Mutating an antibody Fv against a BON domain-containing protein

The target was a BON domain-containing protein from Burkholderiaceae: MSIRALKVCVGTLVLATTFGVWAQGGGEPISPEAASALVASKAKDKQLASDVTAAVTGAGVNGSKLKVRTYHGVVTLKGSVPSADQVQAASTAAANVQGVTAVKNKLSVRK

The starting Fv had a heavy chain (HC) and a light chain (LC), each numbered sequentially: VH: QVQLQQSGPELVRPGVSVKISCKGSGYTFTTQFMHWVKQSHAESLEWIGVISFPTGFTNYNQKFKDKATMTVDISSSTAYLELARLTSEDSAIYYCARFDNDYGAFDYWGQGTLVTVSS VL: DIVMTQTPKFLLVSAGDKVTITCKASQSIDDDLTWYQQKPGQSPKLLIYYASKRFTGVPDRFTGSGYGTDFTFTISTVQAEDLAVYFCQQSYGTPFTFGGGTKVEIK

This is the structural model for those sequences.
């Protein structure tokens, strides 16, 4: 049984490949330190989105139509849930996740 | 009936610290975030940072990281902003503001605390 | 940081005039744009959220529009009590940033 084999090497492996991507604005490639910081920031947002999704579904919200966007600690909840009570539960659950700095609740109620 | 009541104005000399309070009432405080905003003059608003009441997590605007310290006292529904080593550039009105999840905006602001740093 | 460029910086108008204020974001912020009004001696007040939605109690002469990078705020028939500084603000990501403000005066 796999244990903690999920020690994902986030943010460590793509420095050389990210230089070209970040130069698309006609400027020079960003420094290795800036590229590493961008990868770390995206990894934090990706982990935060996962943590929020788990918290929302763990609070009993039906997440089958839930979309969670994160950007620089700001969480946006999109899509639909079955009831107004679940709209509120999702917002509350997201706000209680470590690392969340704001929640924008754009959920609608589906029938 | 949501209210954010801030502490009164501060007139201080350079080099000291000041701690501003913001007491919330009329809503559930423990699931919310408190933000702080600096207004240096009528047309200059700057976001200082946010503190989470449920988790204590803070996120500071990098510009204010070495100037500002945010704390909360959940039992009294009060948030605090401490400003260190004041200079004339810190003279401003400081607001606390509530970010509402449904509006995605600051729906309630404190009355502001004027900090004046005199030479 | 997302830079919000707000124009104009100053308007002198007559009661009944139409006021138009614009904000331009340095990157797409979807509809995560808010408009505030700050009357002299007061705290900012929420007028428009999510680019186009009026906050509770805000008169319908105040409107907002836009998506992505270009946003417009309008007062259809300005009244004497609308004398204020108006700010846009993005909530797409931290640090949250404000436009430079527009001072509206009524002659």
């Amino acid at each position: 049984m796999s244990i903690r084999a999920l020690k994902v090497c986030v943010g460590t492996l793509v420095l050389a490949t990210t230089f070209g991507v970040w130069a698309q604005g006609g400027g020079e490639p960003i420094s290795p330190e800036a590229a590493s910081a961008l990868v770390a920031s995206k990894a934090k947002d990706k982990q935060l989105a996962s943590d929020v999704t788990a918290a929302v579904t763990g609070a009993g919200v039906n997440g089958s139509k839930l979309k969670v966007r994160t950007y620089h600690g700001v969480v946006t909840l999109k899509g639909s849930v079955p009831s107004a009570d679940q709209v509120q539960a999702a917002s509350t659950a997201a706000a209680n996740v470590q690392g969340v700095t704001a929640v924008k609740n754009k959920l609608s109620v589906r029938k | 009936q949501v209210q954010l009541q801030q502490s009164g104005p501060e007139l201080v000399r350079p080099g000291v610290s000041v701690k501003i309070s913001c007491k919330g009432s009329g809503y559930t405080f423990t699931t919310q975030f408190m933000h702080w905003v600096k207004q240096s003059h009528a047309e200059s608003l700057e976001w200082i940072g946010v503190i989470s009441f449920p988790t204590g997590f803070t996120n500071y605007n990098q510009k204010f990281k070495d100037k500002a310290t945010m704390t909360v006292d959940i039992s009294s529904s009060t948030a605090y902003l401490e400003l260190a080593r004041l200079t004339s550039e810190d003279s401003a009105i400081y607001y606390c503001a509530r970010f509402d999840n449904d509006y995605g905006a600051f729906d309630y602001w404190g009355q502001g605390t004027l900090v004046t740093v005199s030479s | 940081d997302i830079v919000m460029t707000q124009t104009p910086k100053f308007l002198l108008v007559s009661a009944g005039d139409k006021v138009t204020i614009t904000c331009k974001a340095s990157q797409s912020i979807d509809d995560d744009l808010t408009w505030y009004q700050q009357k002299p001696g007061q705290s900012p007040k929420l007028l428009i959220y999510y680019a186009s939605k009026r906050f509770t109690g805000v008169p319908d002469r105040f409107t907002g529009s836009g998506y992505g990078t270009d946003f417009t705020f309008t007062i259809s028939t300005v009244q004497a009590e609308d004398l204020a500084v108006y700010f846009c603000q993005q909530s797409y990501g931290t640090p949250f940033t404000f436009g430079g403000g527009t001072k509206v005066e009524i002659k």

Every structure and binding effect described here was predicted by computation, and none was measured.

The first design carried HC p.Thr31Asp in CDR-H1, where threonine had only grazed target Ala95. Predicted affinity was essentially unchanged, so the starting Fv remained the template, the best design so far. The aspartate lay against target Thr92 and hydrogen-bonded to it, perhaps gaining no more than it cost to shed its water.

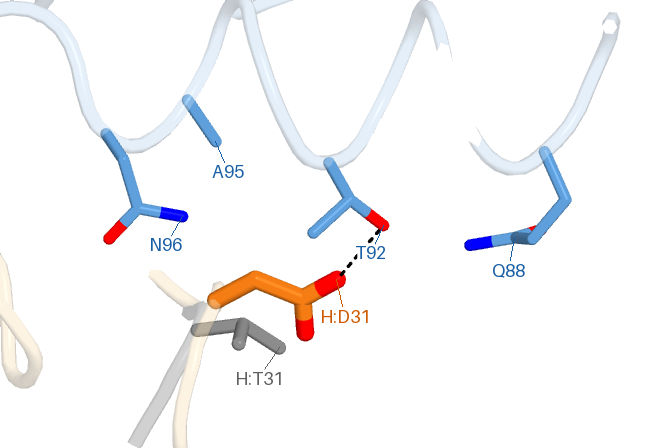
HC p.Thr31Asp near target Thr92 and Ala95, with the old side chain gray, the new one orange and target residues blue. Throughout, dashed lines are the polar contacts of just the one model drawn; only those that persist from model to model count as bonds in the text.

Next came LC p.Ser91Thr in CDR-L3, where serine had a backbone hydrogen bond to target Lys104. The design performed on a par with the template in silico. Threonine kept the bond, presumably because a main-chain contact is little affected by an added methyl group.

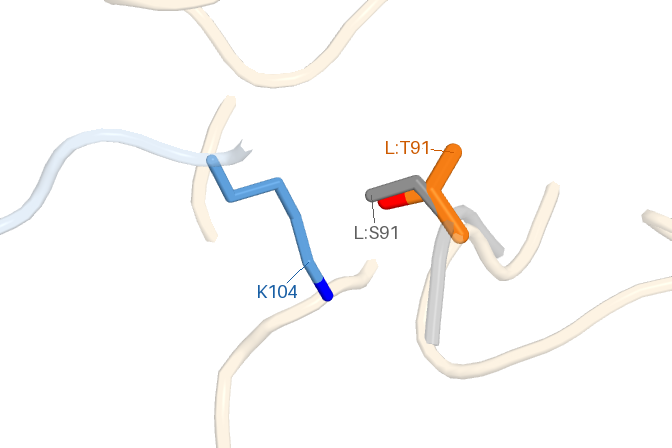
LC p.Ser91Thr beside target Lys104.

The third design combined HC p.Asn101Leu / LC p.Tyr92Phe / LC p.Thr94Ile. The CDR-H3 asparagine had hydrogen-bonded to target Ser91, touched Val103 and paired backbones with Asn105. In CDR-L3, the tyrosine had rested on target Arg69 and Tyr71, and the threonine had hydrogen-bonded to His72. Predicted affinity was far lower, and the set was dropped. No reliable complex emerged, so contacts could not explain the loss, although replacing hydrogen-bonding side chains with hydrophobic ones may have contributed.

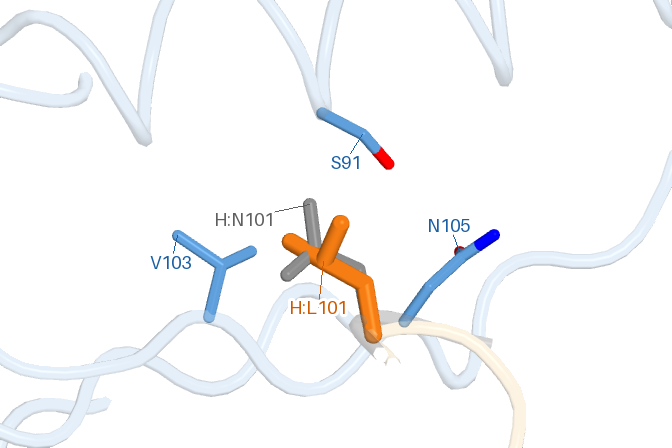
HC p.Asn101Leu with target Ser91, Val103 and Asn105.

In HC p.Phe57Tyr / LC p.Ser91Thr / LC p.Tyr92Phe, the CDR-H2 phenylalanine had covered target Gly99 and Thr101, while the serine had engaged target Lys104 and the tyrosine Arg69 and Tyr71. Predicted binding held steady, and the template stayed. All those contacts survived, suggesting that the ring at LC 92 mattered more than its hydroxyl.

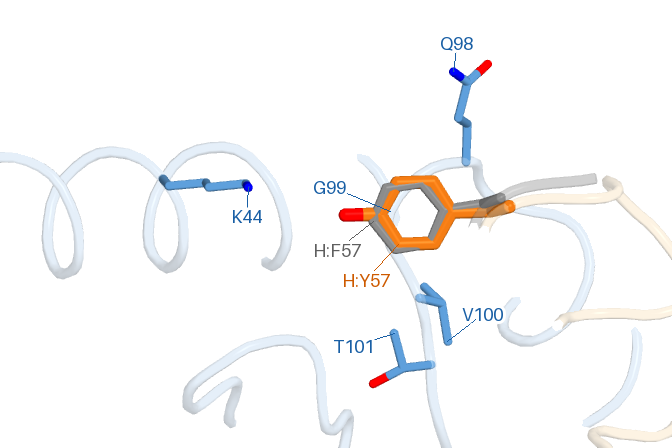
HC p.Phe57Tyr beside target Gln98 through Thr101.

LC p.Gly93Trp replaced a CDR-L3 glycine that had brushed target Tyr71, His72 and Val74. It underperformed in silico and was set aside. The indole did settle against target Tyr71 and His72, so the contacts left the loss unexplained; possibly the loop needed glycine's flexibility.

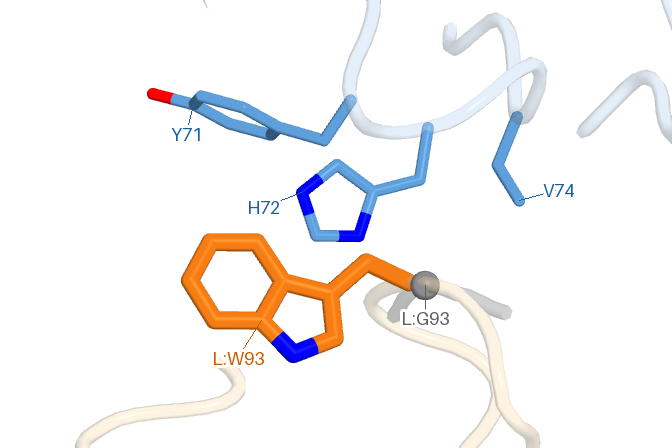
LC p.Gly93Trp with target Tyr71, His72 and Val74.

HC p.Phe99Leu removed a CDR-H3 ring that had leaned on target Ala102 and Lys104. Computed affinity hardly moved. Leucine only skimmed target Val103 and Lys104, and that lysine lost its packing with LC Asp32 but gained a hydrogen bond from LC Ser91. These changes may have cancelled out.

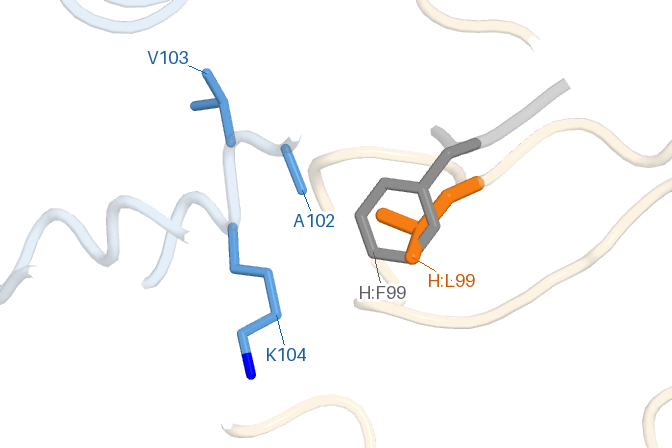
HC p.Phe99Leu with target Ala102, Val103 and Lys104.

In CDR-H2, HC p.Pro54Lys replaced a proline that had sat against target Asn96. The mutation was predicted to be neutral. Lysine made the same contact, so the rigid ring appeared dispensable.

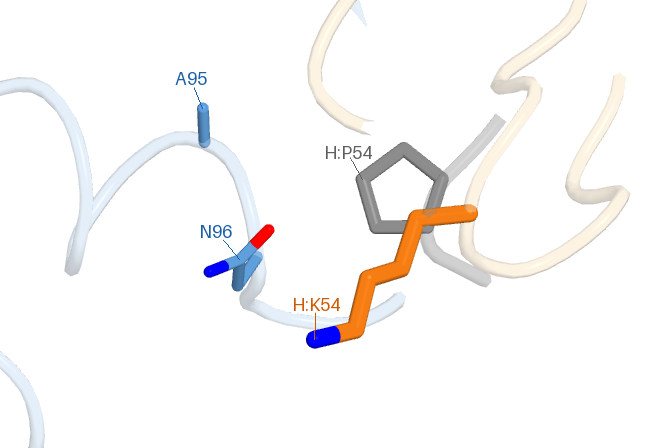
HC p.Pro54Lys near target Ala95 and Asn96.

HC p.Phe33Gln altered a CDR-H1 ring that had spanned target Ala95, Val100 and Thr101. The design roughly matched the template in silico. Glutamine made only glancing contact with target Ala95, Thr101 and Ala102, and LC Asp30 lost its salt bridge to target Arg69. The contacts did not explain why this cost so little.

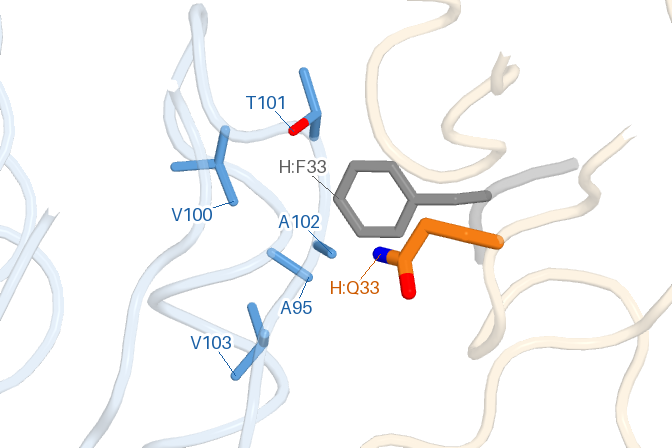
HC p.Phe33Gln with target Ala95 and Val100 through Val103.

Then came HC p.Ser52Glu / LC p.Asp32Thr / LC p.Phe96Tyr. The CDR-H2 serine had scarcely reached target Ala95, the CDR-L1 aspartate had formed salt bridges with target Arg69, Lys104 and Lys106, and the CDR-L3 phenylalanine had touched target Val74. The combination was predicted to diminish binding greatly and was discarded. It gave no trustworthy pose. Removing a carboxylate from that basic cluster was a plausible cause, though it was never tested alone.

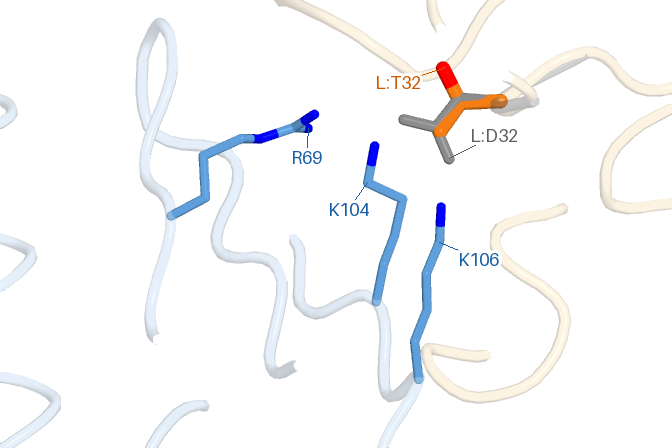
LC p.Asp32Thr drawn on the template's pose, with target Arg69, Lys104 and Lys106.

HC p.Pro54Leu returned to the proline lying against target Asn96. Predicted affinity was about the same, and the starting Fv was still the template. Leucine hardly reached the asparagine; together with the lysine result, this suggested that the contact contributed little.

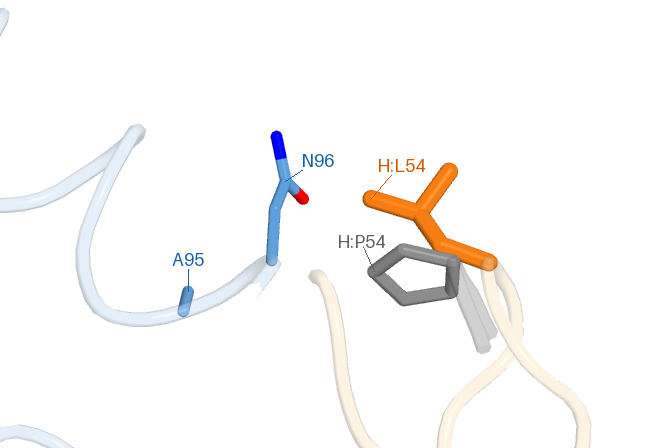
HC p.Pro54Leu near target Ala95 and Asn96.

LC p.Thr94Ala shortened the CDR-L3 threonine that had hydrogen-bonded to target His72 through both backbone and side chain. This design outperformed the template in silico and took its place. Alanine kept a backbone bond to target His72 and added one between the two main chains. Elsewhere, HC Trp47 met target Thr101, HC Asn59 exchanged packing for a hydrogen bond to that threonine, and HC Phe57 shifted from it to target Val100. The smaller side chain probably let both chains seat more comfortably.

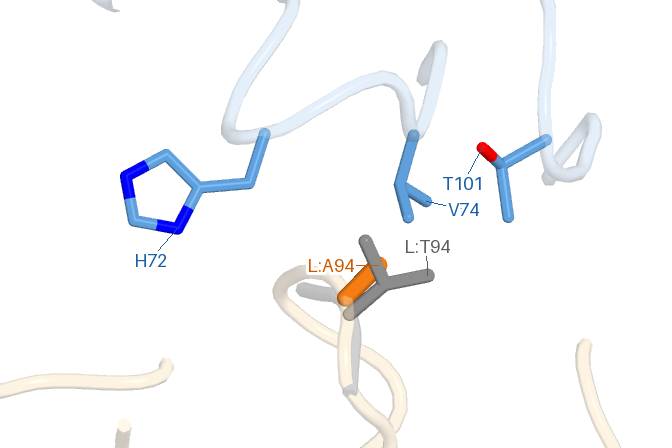
LC p.Thr94Ala with target His72, Val74 and Thr101.

Onto that template went HC p.Gly56Leu / HC p.Phe57Tyr / HC p.Asp102Phe. In CDR-H2, the glycine had made no lasting contact and the phenylalanine had covered target Gly99 and Val100; the CDR-H3 aspartate had grazed target Asn105. The set was predicted to boost binding and became the new template. Tyrosine extended the packing to target Gln98, while leucine found no steady partner and the new phenylalanine only brushed Asn105. The wider contact may have helped, but no mutation could be credited alone, and the same tyrosine had appeared in a neutral combination earlier.

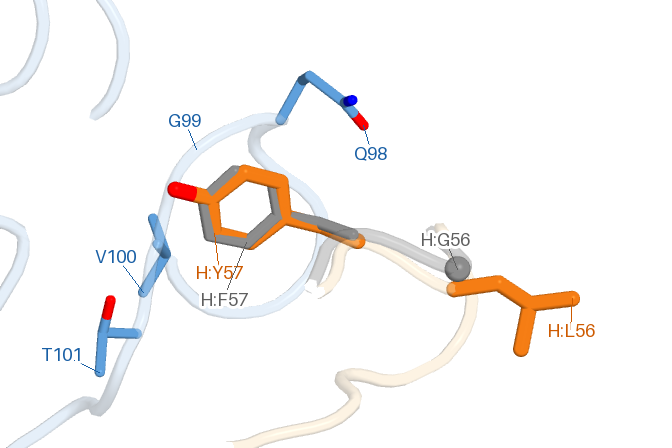
HC p.Gly56Leu / HC p.Phe57Tyr beside target Gln98 through Thr101.

The next design was HC p.Tyr57Asp / LC p.Tyr50Phe / LC p.Phe96Thr. The HC tyrosine had lain along target Gln98, Gly99 and Val100, the CDR-L2 tyrosine against target Lys106, and the phenylalanine against target Val74. Predicted affinity was lower, so the template stood. Aspartate touched target Gln98 and hydrogen-bonded to it and to the Gly99 backbone, LC Phe50 contacted target Lys104 and Lys106, and LC Thr96 had no stable partner. Despite other new contacts, target Thr101 lost its HC Trp47 packing and HC Asn59 hydrogen bond. The added polar bonds may not have repaid the lost aromatic packing.

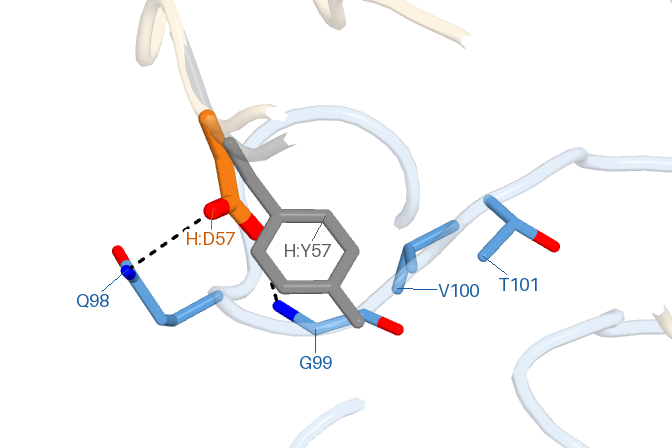
HC p.Tyr57Asp beside target Gln98 through Thr101.

HC p.Phe33Val / LC p.Tyr50Asp / LC p.Ala94Glu followed. The phenylalanine had covered target Ala95 and Val100 through Ala102, the tyrosine had supported target Lys106, and the alanine's backbone had bonded to target His72. The design underperformed by a wide margin in silico and was not kept. It could not be placed on the target with confidence. Crowding at LC 94 would fit the earlier gain from alanine, but the loss of either ring could also have mattered.

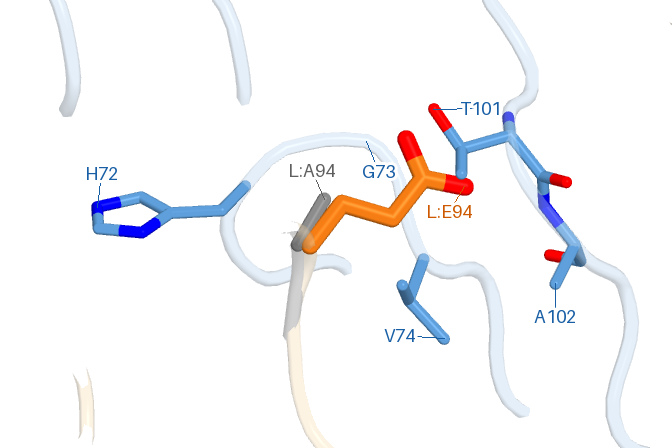
LC p.Ala94Glu drawn on the template's pose, with target His72, Val74 and Thr101.

In HC p.Val50Tyr / LC p.Tyr50Trp / LC p.Phe96Leu, the CDR-H2 valine had touched target Thr101, and the two LC rings had met target Lys106 and Val74, respectively. Computed affinity was much lower, leaving the template in place. No dependable structure was available to show why. Larger rings might have crowded the interface, and leucine might have covered target Val74 less well.

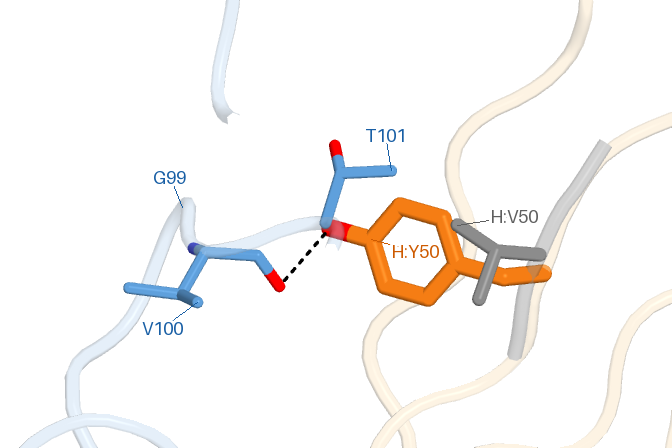
HC p.Val50Tyr with target Gly99, Val100 and Thr101.

Another design joined HC p.Val50Phe / HC p.Asn101Ser / LC p.Asp30Ile. The valine had contacted target Thr101, the asparagine had touched target Val103 and paired backbones with Asn105, and the CDR-L1 aspartate had formed salt bridges with target Arg69 and Lys78. These mutations were predicted to diminish binding sharply and were rejected. Phenylalanine reached target Val100 and Thr101, and serine kept the asparagine's contacts while bonding to target Ser91, but isoleucine merely grazed target Arg69. HC Phe33, Pro54 and Tyr57 also lost some packing. Missing salt bridges, added bulk at HC 50, or both were likely responsible.

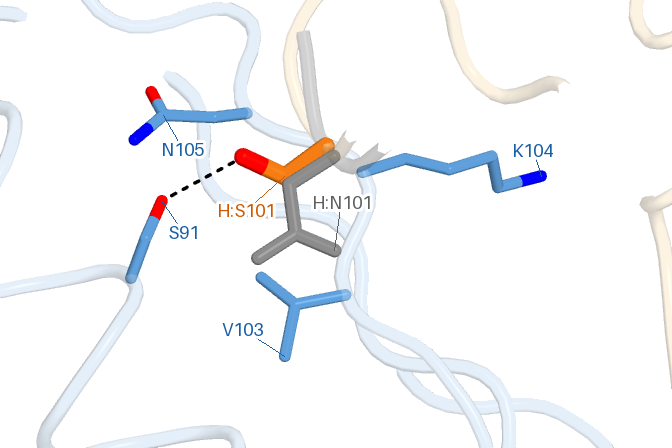
HC p.Asn101Ser with target Ser91, Val103 and Asn105.

LC p.Ser91Ile revisited the serine whose backbone had bonded to target Lys104. Predicted binding stayed level, and the mutation was not adopted. Isoleucine kept the bond and nestled against the lysine, while LC Asp30 lost its salt bridge to target Lys78. As with threonine, the backbone seemed to matter more here than the side chain.

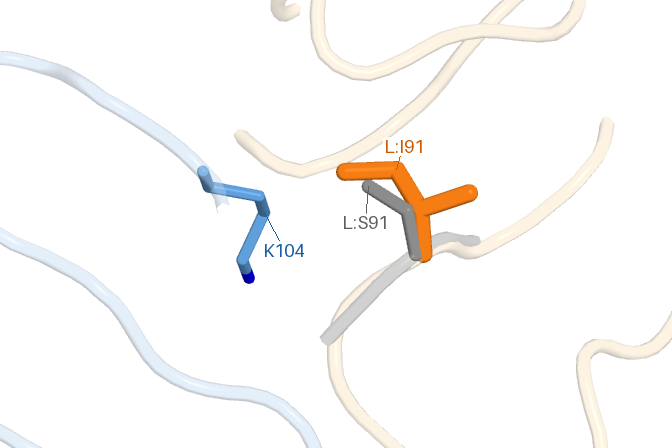
LC p.Ser91Ile beside target Lys104.

The best design overall carried HC p.Gly56Leu / HC p.Phe57Tyr / HC p.Asp102Phe / LC p.Thr94Ala. It far outperformed the starting Fv in silico, and its interface was modelled with confidence.

Its sequence was: VH: QVQLQQSGPELVRPGVSVKISCKGSGYTFTTQFMHWVKQSHAESLEWIGVISFPTLYTNYNQKFKDKATMTVDISSSTAYLELARLTSEDSAIYYCARFDNFYGAFDYWGQGTLVTVSS VL: DIVMTQTPKFLLVSAGDKVTITCKASQSIDDDLTWYQQKPGQSPKLLIYYASKRFTGVPDRFTGSGYGTDFTFTISTVQAEDLAVYFCQQSYGAPFTFGGGTKVEIK

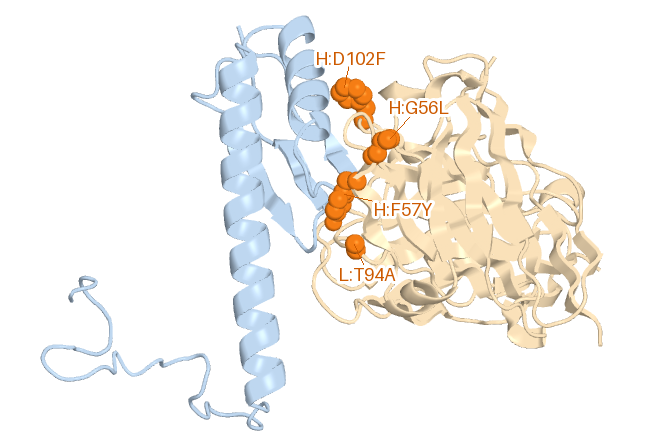
The whole final complex, with the target pale blue, the binder pale orange and side chains that differ from the start as orange spheres.

For this target, the predictions favored aspartates at LC 30, 31 and 32, facing the basic patch of target Arg69, Lys78, Lys104 and Lys106. They favored a small residue at LC 94, pairing backbones with target His72, and retained a similar pairing between HC Asn101 and target Asn105. Aromatic side chains supplied much of the packing: HC 57 along target Gln98 to Val100, LC 92 on target Arg69 and Tyr71, LC 96 on target Val74 and LC 50 on target Lys106. HC 31, 33, 54 and 99 and LC 91 tolerated the single mutations tried, without predicted gain.

The predictions argued against tryptophan at LC 93. Less certainly, because these mutations came only in combinations, they also argued against removing the CDR-L1 charges, putting a ring at HC 50, placing isoleucine or glutamate at LC 94, and replacing LC Phe96.